# Fitting a Nanobody to a Bacterial Phosphatase

The target is a bacterial phosphatase, possibly just one domain of it.

Target sequence: MTDATNKLSEIYNFEQMTDWLGTSGQPEREQFEAIADAGYQAVINLALPTSDNAIADEASIVTCLGMGYHHIPVKFEEPTVDDLRTFLGVMRALDGKKVWVHCVVNARVSAFVFQYLRYEKGVDDDSARSTLLTQWEPKMDDTWRNFLRIPKEAVQ

Starting nanobody, numbered like the target by simple position along the chain: QVQLVESGGRLVQTGGSLRLSCAASGDTIFILTMGWFRQAPGKEREFVAAIRLISGTTYYADSVAGRFTISRDNAKNTVALQMNSLKPEDTAIYYCAAASKVDGSPPEIYWGQGTQVTVSS

In silico complex, binder last:
């Protein structure tokens, strides 16, 4: 437990959001073993398969370690209501499980997790913000500001 | 804006060792590669070493390969350059550099102020 948790902090831009929800940028191939050892049951990847840091066989790595794998590719320049609706649906299906969510640098994840924690778990706005999102939000372009403003009614 | 602050530059004897450090702060979310360049008086700035922050993959100029080692500490947003078997030819201002890449945006490169390394005979 402690050794596996220490290894998780080495994953790029790691942030633990709840006891059951870990977030990060792109893990290295070898780091998925640490995620599995920490008791995670599913991995959700929001990065594009064409990203520079994409691991072509990530799904095989994750599933061979006994975790579920869900790939929801989100274009950084064009996150959509459909992307968010899909993410929320997958998180609902995984309710009660320990879930890891990653992209390239944890930016997309920070925004998607913000919407999830508010709309599905009733977390207040400030508590739903990761450290990364708090630092990024004042500098966001309009695309991501509008994404954060997608109302709950649009994704229910 | 990304700020890069180098430290560790000083005078050392030929054959000696020195460790440079670079700390990144500010808008670091999208920084994916960091590295070192150097510039000797009257010469153009030249590549020394780089490391990809996500994978840990390293790259070295031929002139320093086997003598210099770049490493990263992602938890502290730092990179380090361990310089062994120093030669007078290594005398230069060493600049930390960081490159950002956001999908759909042009890459940006940030530079530190430099730290002086002087290797005496």
């Amino acid at each position: 437990m402690t050794d596996a948790t220490n290894k998780l902090s080495e994953i790029y831009n790691f942030e633990q959001m709840t006891d059951w929800l870990g977030t990060s940028g792109q893990p290295e191939r070898e780091q998925f073993e640490a995620i599995a050892d920490a008791g995670y049951q599913a991995v959700i990847n929001l990065a594009l398969p064409t990203s520079d840091n994409a691991i072509a066989d990530e799904a095989s790595i994750v599933t061979c370690l006994g975790m579920g794998y869900h790939h929801i590719p989100v274009k950084f320049e064009e996150p959509t209501v459909d992307d968010l609706r899909t993410f929320l649906g997958v998180m609902r299906a995984l309710d009660g499980k320990k879930v890891w969510v990653h992209c390239v640098v944890n930016a997309r994840v920070s925004a998607f997790v913000f919407q999830y924690l508010r709309y599905e778990k009733g977390v207040d706005d400030d508590s739903a913000r990761s450290t990364l999102l708090t630092q990024w939000e004042p500098k966001m372009d309009d695309t991501w500001r509008n994404f954060l403003r997608i109302p709950k009614e649009a994704v229910q | 804006q990304v700020q890069l602050v180098e430290s560790g530059g000083r005078l050392v004897q030929t054959g000696g060792s020195l460790r440079l450090s670079c700390a990144a702060s500010g808008d670091t979310i999208f920084i994916l590669t960091m590295g070192w360049f150097r510039q000797a008086p009257g010469k153009e700035r030249e590549f020394v070493a780089a490391i990809r922050l996500i994978s840990g993959t390293t790259y070295y100029a031929d002139s320093v390969a086997g003598r210099f080692t770049i490493s990263r500490d992602n938890a502290k947003n730092t990179v380090a350059l361990q310089m062994n078997s120093l030669k007078p030819e290594d005398t230069a201002i060493y600049y930390c550099a960081a490159a950002s890449k956001v999908d759909g945006s042009p890459p940006e490169i940030y530079w530190g102020q430099g730290t002086q390394v002087t290797v005496s005979s």

Every structure and every verdict on binding below comes from computation; nothing was measured in a lab.

## 1. I31M and S55R

For the binder in complex with the phosphatase, the I31M and S55R double mutant is predicted to be an affinity-neutral change. The reference, here the starting nanobody, stays as it is.

Ile31 sits in CDR1, where its backbone hydrogen-bonds to the target's Tyr12. Met31 keeps that bond, which doesn't depend directly on the side chain. Ser55, in CDR2, only grazes the target's Glu28. Arg55 makes similarly light contact with Glu28 and Asn53. Arginine could in principle pair with a glutamate, but no salt bridge appears in the model, which may be why the added charge brings no predicted gain.

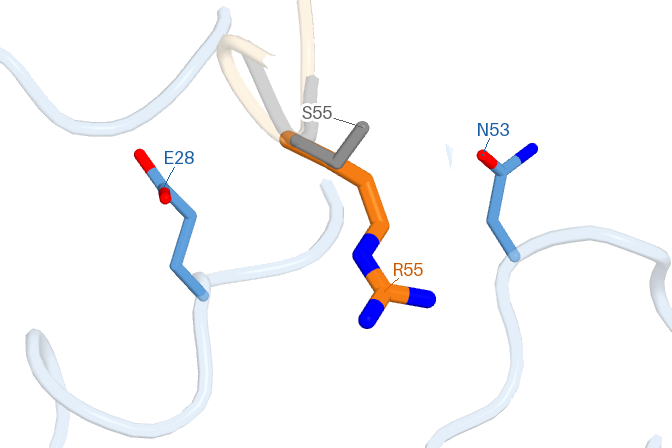
Close-up of S55R near target residues Glu28 and Asn53, with the old side chain in gray, the new one in orange and the target in blue. Each close-up shows one of several predicted models, with close polar atoms joined by dashes; a bond that most other predictions lack is treated as absent in the text.

## 2. L32V

If L32V were made, binding of this nanobody to the target would probably be compromised. The reference is kept.

Leu32 is another CDR1 residue, and in the reference it rests against the target's Tyr12. Val32 has only light contact with Tyr12 and with Val105. Both side chains are nonpolar, so the likely difference is size: valine is shorter and seems to fill the space beside Tyr12 less well.

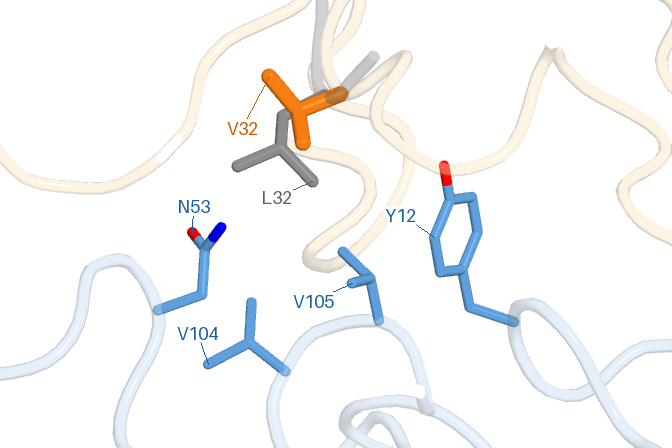
Close-up of L32V, with target residues Tyr12, Asn53, Val104 and Val105.

## 3. F30Y

After F30Y, the binder is predicted to show a large loss in affinity relative to the reference, which therefore stands.

Phe30, in CDR1, lies against the target's Phe76, Val105, Ala107 and Trp136, a largely greasy surface. For the Tyr30 mutant the model doesn't settle on a binding position it can trust, so there are no new contacts to interpret. Tyrosine keeps the aromatic ring but adds a polar hydroxyl group, and that group is probably unwelcome in such nonpolar surroundings.

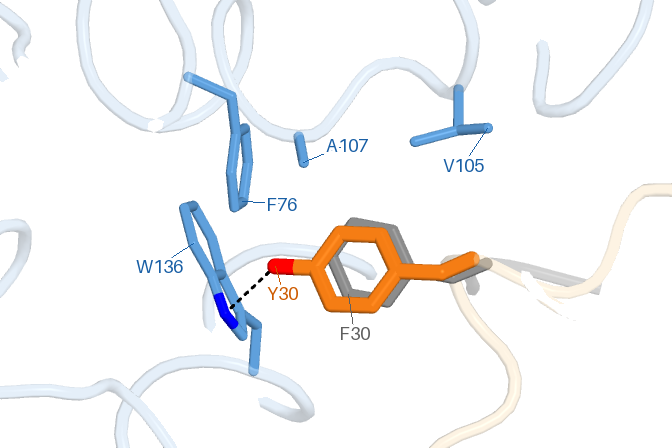
Close-up of F30Y, with target residues Phe76, Val105, Ala107 and Trp136.

## 4. F30I

What F30I does, basically, is reduce binding, and by a wide margin in the prediction. The reference is unchanged.

This mutation starts from the same Phe30 and the same target neighbors: Phe76, Val105, Ala107 and Trp136. Ile30 stays nonpolar but gives up the aromatic ring and some bulk. Again the model finds no reliable placement for the mutant. Set beside F30Y, this suggests that the position needs a side chain that is both aromatic and free of polar groups.

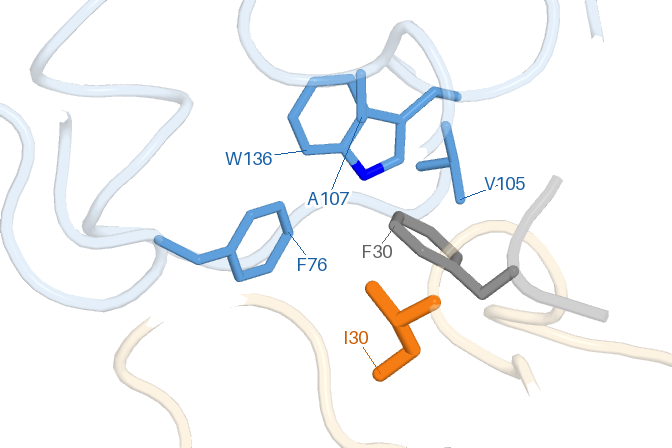
Close-up of F30I, with target residues Phe76, Val105, Ala107 and Trp136.

## 5. I31V

Here I31V is expected to keep binding steady, and the reference remains in place.

Ile31 contributes a hydrogen bond from its backbone to the target's Tyr12, and Val31 does the same. Valine is also a close relative of isoleucine, only slightly smaller. With the backbone doing the work, a modest trim to the side chain probably matters little.

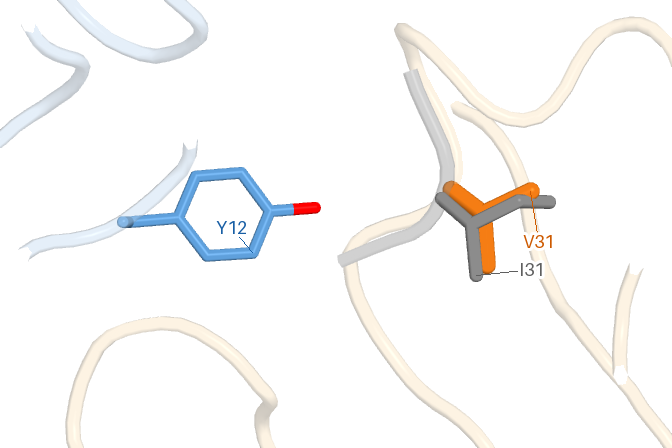
Close-up of I31V beside the target's Tyr12.

## 6. I29R and D103F

Taken together, I29R and D103F are predicted to be strongly unfavorable for binding. The reference is retained.

In the reference, Ile29 of CDR1 nestles against the target's Val105, Leu132 and Trp136, while Asp103 of CDR3 forms a salt bridge with the target's Arg108. The double mutant has no trustworthy modelled position, so its contacts can't be read. Arg29 would bring a charge to a mostly nonpolar patch, and Phe103 can't form the salt bridge. Either change, or both, could lie behind the loss, and this mutant can't separate them.

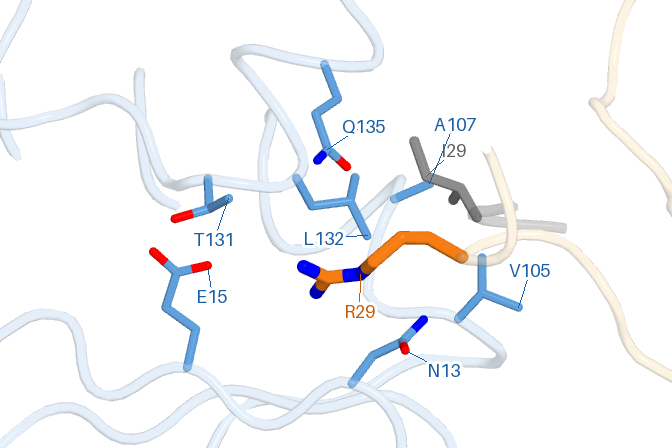
Close-up of I29R, with target residues Asn13, Glu15, Val105, Ala107, Thr131, Leu132 and Gln135.

## 7. G56R

For the binder in complex with the phosphatase, the G56R variant is predicted to be an affinity-enhancing change. It becomes the new reference, so the mutants that follow carry Arg56.

Gly56 is in CDR2 and has no lasting contact with the target. Neither does Arg56. The one listed change elsewhere is a loss: the binder's framework residue Arg72 no longer forms its salt bridge with the target's Glu28. The contacts therefore don't explain this predicted gain.

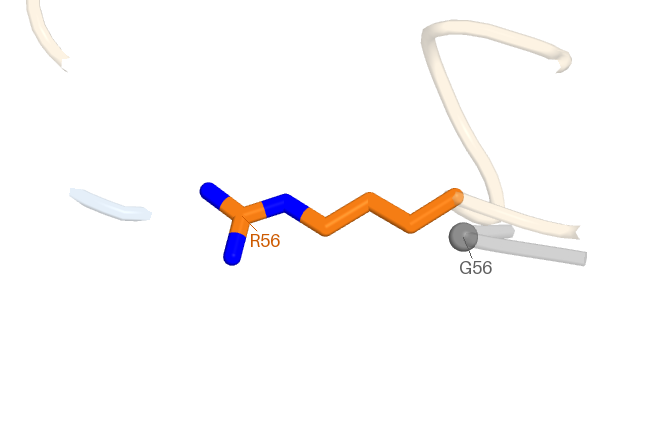
Close-up of G56R, where no target residue is close enough to be drawn.

## 8. G26L

If G26L were made, binding to the target would probably be compromised. The reference, with Arg56, is kept.

Gly26 lies at the start of CDR1 and has only a slight contact with the target's Lys139. Leu26 loses it and brushes Gln135 instead. That is a small swap, so the contacts explain little. One possibility is that leucine's bulk is awkward at a position where glycine has no side chain at all.

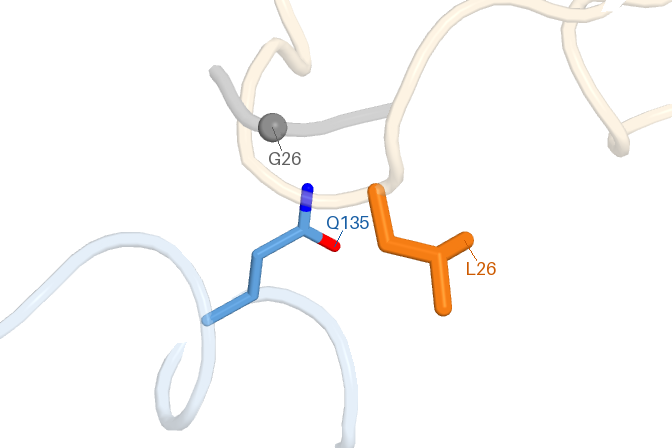
Close-up of G26L near the target's Gln135, with the old binder laid onto the new pose.

## 9. I54Y

After I54Y, the binder is predicted to show a large loss in affinity compared with the reference, which stays.

Ile54, in CDR2, sits against the target's Tyr12, Asn53 and Val104. Tyr54 still meets Tyr12 and Asn53 but no longer reaches Val104. Elsewhere, the binder's Lys101 comes up against the target's Asp52, and its Asp103 against Arg108, yet these additions don't rescue the prediction. Tyrosine is larger and more polar than isoleucine, and probably suits this spot less well.

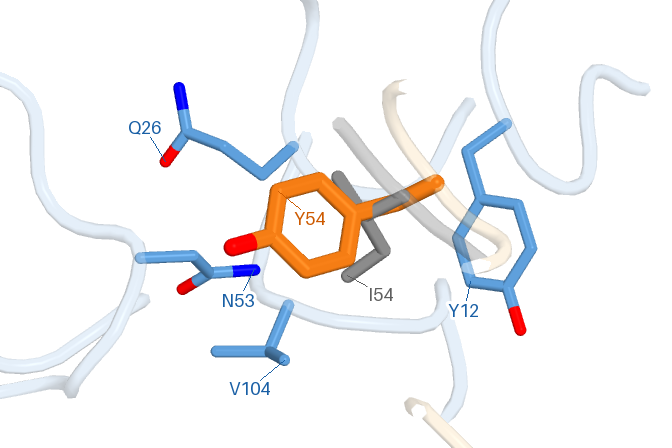
Close-up of I54Y, with target residues Tyr12, Gln26, Asn53 and Val104.

## 10. L32F

What L32F does, basically, is reduce binding, according to the prediction. The reference doesn't change.

With Arg56 in place, Leu32 makes light contact with the target's Tyr12, Asn53, Val104 and Val105. Phe32 holds none of these steadily, although the binder's Lys76 now leans on Tyr12. Phenylalanine is nonpolar like leucine but bulkier, so it may simply not fit. The shorter valine was also predicted to be worse here, which hints at a fairly narrow size preference.

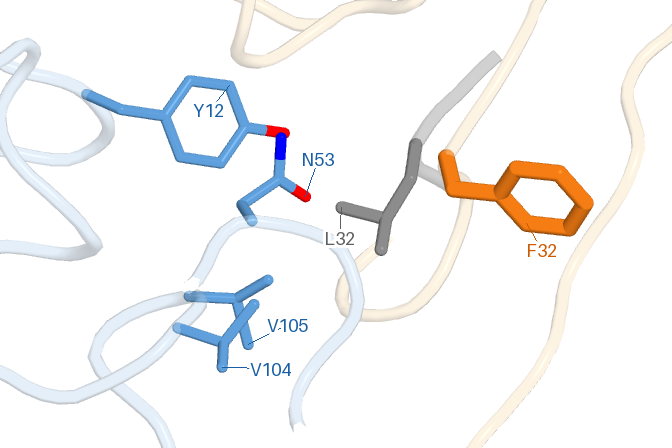
Close-up of L32F, with target residues Tyr12, Asn53, Val104 and Val105.

## 11. I29D

Here I29D is expected to lower binding, so the reference holds.

Ile29 lies against the target's Leu132, Gln135 and Trp136. Asp29 stays next to Leu132, loses the other two, and gains a hydrogen bond from its backbone to the target's Asn13. That bond doesn't appear to compensate. A negatively charged side chain is probably a poor replacement for a greasy one beside leucine and tryptophan.

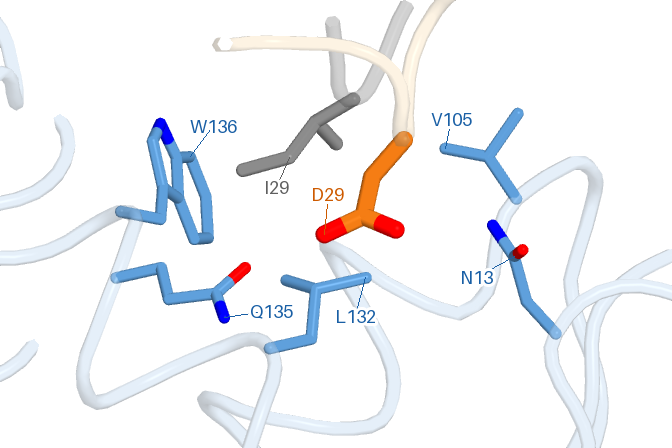
Close-up of I29D, with target residues Asn13, Val105, Leu132, Gln135 and Trp136.

## 12. D27Q

D27Q is predicted to be unfavorable for binding, and the reference is kept.

Asp27, in CDR1, touches the target's Lys139 and forms a salt bridge with it. Gln27 still touches the lysine, but it carries no charge and the salt bridge is gone. The binder's Ile29 picks up contact with the target's Ala107, apparently without making up the difference. The lost charge pairing is the likely reason.

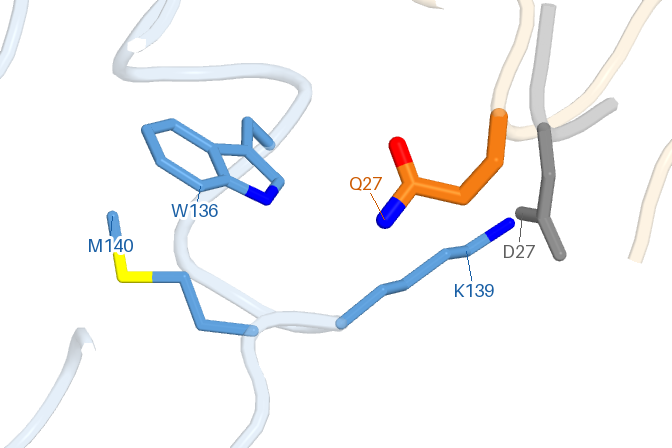
Close-up of D27Q, with target residues Trp136, Lys139 and Met140.

## 13. I29F

For the binder in complex with the phosphatase, the I29F variant is predicted to be an affinity-reducing change. The reference stays.

Phe29 finds plenty to touch: the target's Asn13, Thr131, Leu132 and Gln135, plus a backbone hydrogen bond to Asn13. But it leaves Trp136, and the whole binder shifts. Arg56 and Arg72 gain salt bridges with the target's Glu28, while Asp103 loses its own with Arg108 and moves against Phe76, which Phe30 no longer touches. The larger ring probably can't take isoleucine's place without disturbing its neighbors.

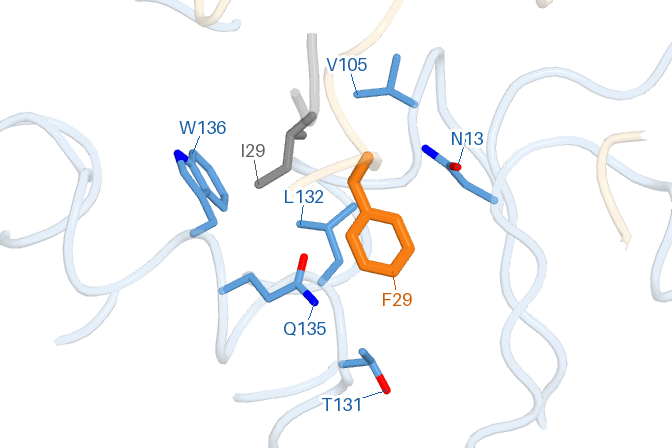
Close-up of I29F, with target residues Asn13, Val105, Thr131, Leu132, Gln135 and Trp136.

## 14. L32G

If L32G were made, binding would probably be compromised, so the reference remains.

Leu32's light contacts with the target's Tyr12, Asn53, Val104 and Val105 all disappear in the Gly32 mutant. The binder's Asp103 gains a hydrogen bond to the target's Ser51, but the prediction still falls. Glycine has no side chain to offer, which is probably reason enough.

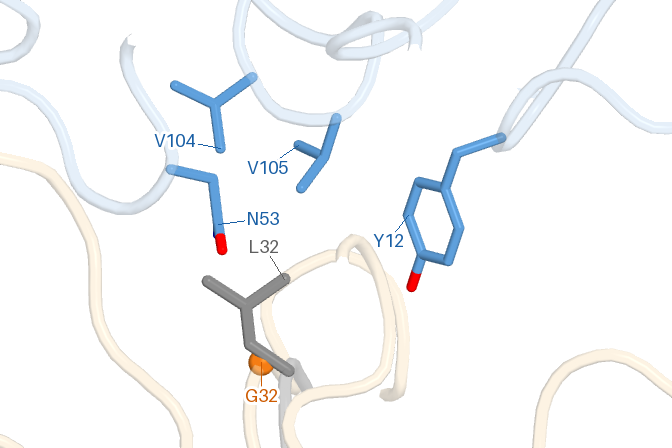
Close-up of L32G, with target residues Tyr12, Asn53, Val104 and Val105.

## 15. I29D and L32R

After I29D and L32R together, the binder is predicted to show a large loss in affinity relative to the reference, which is retained.

The reference has Ile29 against the target's Leu132, Gln135 and Trp136, with Leu32 lightly touching Tyr12, Asn53, Val104 and Val105. The model can't place the double mutant with any confidence. I29D was predicted to be harmful by itself, though less severely. Two charged side chains replacing two nonpolar ones may compound the problem, but this pair doesn't show how much each contributes.

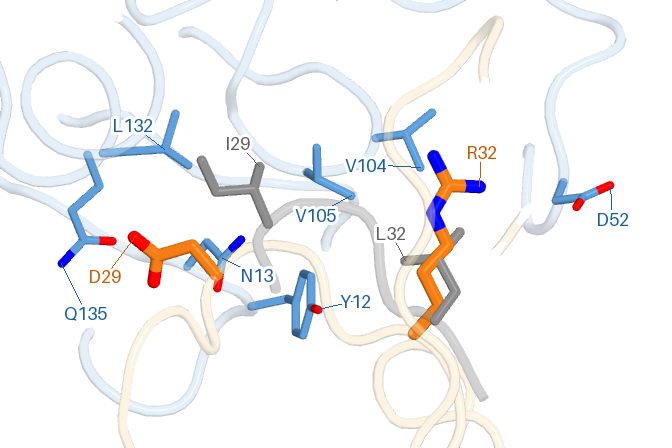
Close-up of I29D and L32R, with target residues Tyr12, Asn13, Asp52, Val104, Val105, Leu132 and Gln135.

## 16. I29L

What I29L does, basically, is leave binding as it was, at least in the prediction. The reference is unchanged.

Leu29 lies against the target's Val105, Ala107, Leu132 and Trp136, giving up Gln135. Around it, the binder's Leu32 settles against Tyr12, while Phe30 loses touch with Ala107 and Trp136. Leucine and isoleucine are equally nonpolar and about the same size, which probably explains why the exchange is tolerated.

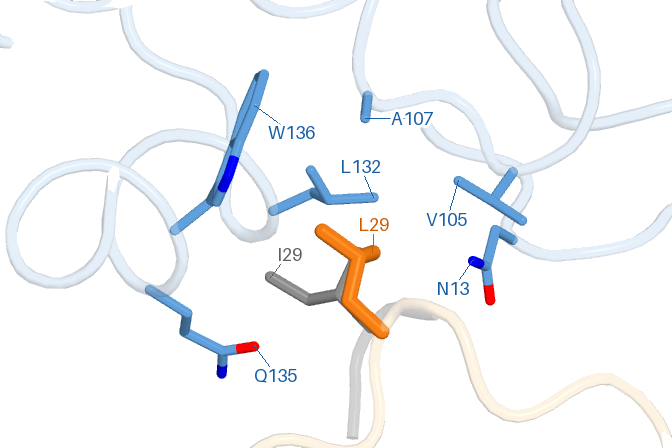
Close-up of I29L, with target residues Asn13, Val105, Ala107, Leu132, Gln135 and Trp136.

## 17. R52N and K101R

Here R52N and K101R together are expected to raise binding. The double mutant becomes the new reference, carrying Asn52 and Arg101 alongside Arg56.

Arg52 of CDR2 lightly touches the target's Asp52 and Asn53, whereas Asn52 hydrogen-bonds to Asn53. Lys101 of CDR3 barely meets Asp52, whereas Arg101 presses against it and forms a salt bridge. The binder's Leu32 also moves against Asp52, and the Asp103 side chain gains hydrogen bonds to Ser51 and to the backbone of Phe76. Asp27 loses some contact with Lys139. The new polar and charged pairings plausibly help, but the two mutations came together, so neither can claim the gain.

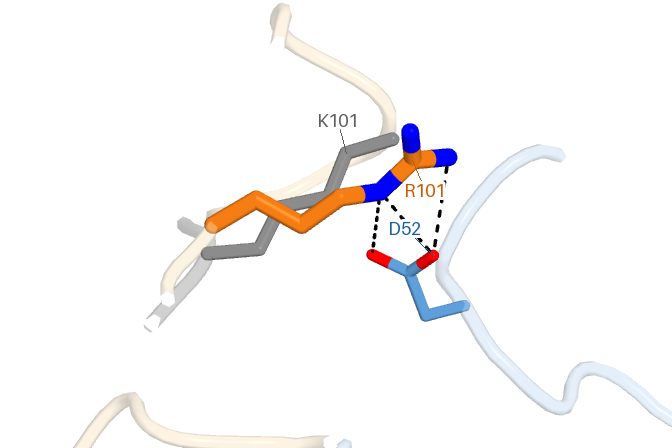
Close-up of K101R beside the target's Asp52.

## 18. L32R

L32R is predicted to be unfavorable for binding, and the reference stands.

In this reference Leu32 rests against the target's Asp52. Arg32 turns up against Val104 instead, and no salt bridge with Asp52 is modelled despite the opposite charges. The binder's Asp103 also loses its contact with Leu48 and its hydrogen bond to the backbone of Phe76, though it now sits against Ser51. A charged side chain beside a valine is probably a poor trade for leucine.

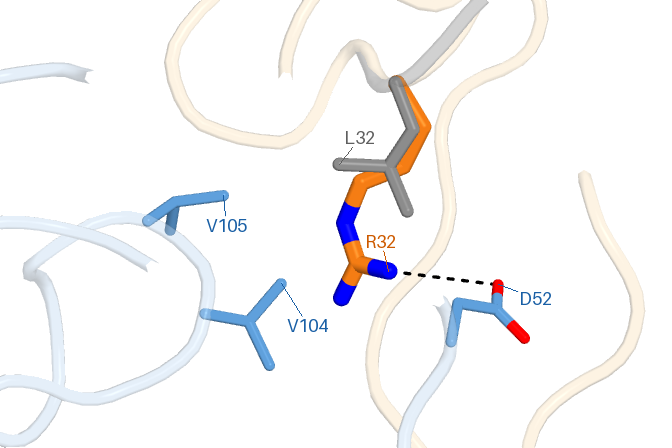
Close-up of L32R, with target residues Asp52, Val104 and Val105.

## The design that remains

The best design carries R52N, G56R and K101R, and is predicted to bind far better than the starting nanobody.

Final nanobody sequence: QVQLVESGGRLVQTGGSLRLSCAASGDTIFILTMGWFRQAPGKEREFVAAINLISRTTYYADSVAGRFTISRDNAKNTVALQMNSLKPEDTAIYYCAAASRVDGSPPEIYWGQGTQVTVSS

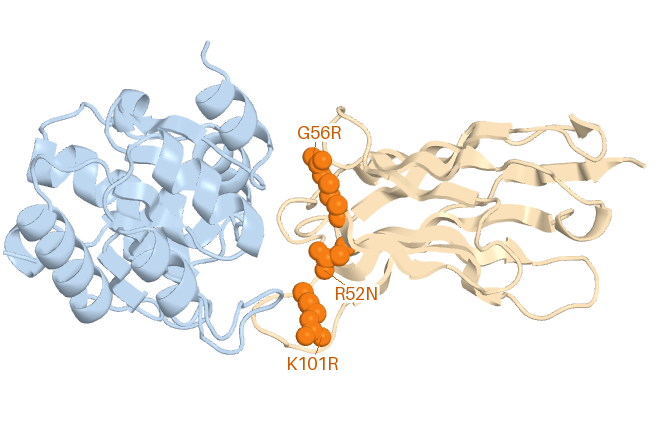
The whole final complex, with the target in pale blue, the binder in pale orange, and the side chains that differ from the start, Asn52, Arg56 and Arg101, as orange spheres.

## What this target wants from a binder

The predictions favor a greasy CDR1 core with charged and polar contacts around it. Position 30 is the strictest: keep phenylalanine, which meets the target's Phe76, Val105, Ala107 and Trp136, since both an added hydroxyl and a lost ring were predicted to be very costly. Position 29 favors a mid-sized aliphatic side chain. Isoleucine and leucine rank alike, while aspartate and phenylalanine do worse. Position 32 favors leucine over anything smaller, bulkier or charged that was tried. Position 54, in CDR2, favors isoleucine over tyrosine.

Around that core, charge should match the partner. Asp27 suits the target's Lys139, and neutral glutamine was predicted to be weaker. Arg101 pairs with the target's Asp52 and Asn52 bonds to Asn53, though their benefit was seen only jointly. Asp103 looks valuable for its links to Arg108, Ser51 and the backbone of Phe76, but it was replaced only alongside Ile29, so its own weight is uncertain.

Some positions are more forgiving. Position 31 works through its backbone and accepts valine, and probably methionine, which was tried only alongside S55R. Position 26 is better left as glycine. Arg56 is favored for reasons the contacts don't reveal.

What to avoid, then, is polarity or charge in the greasy core, bulk where the fit is close, and the loss of a charge that already has a partner.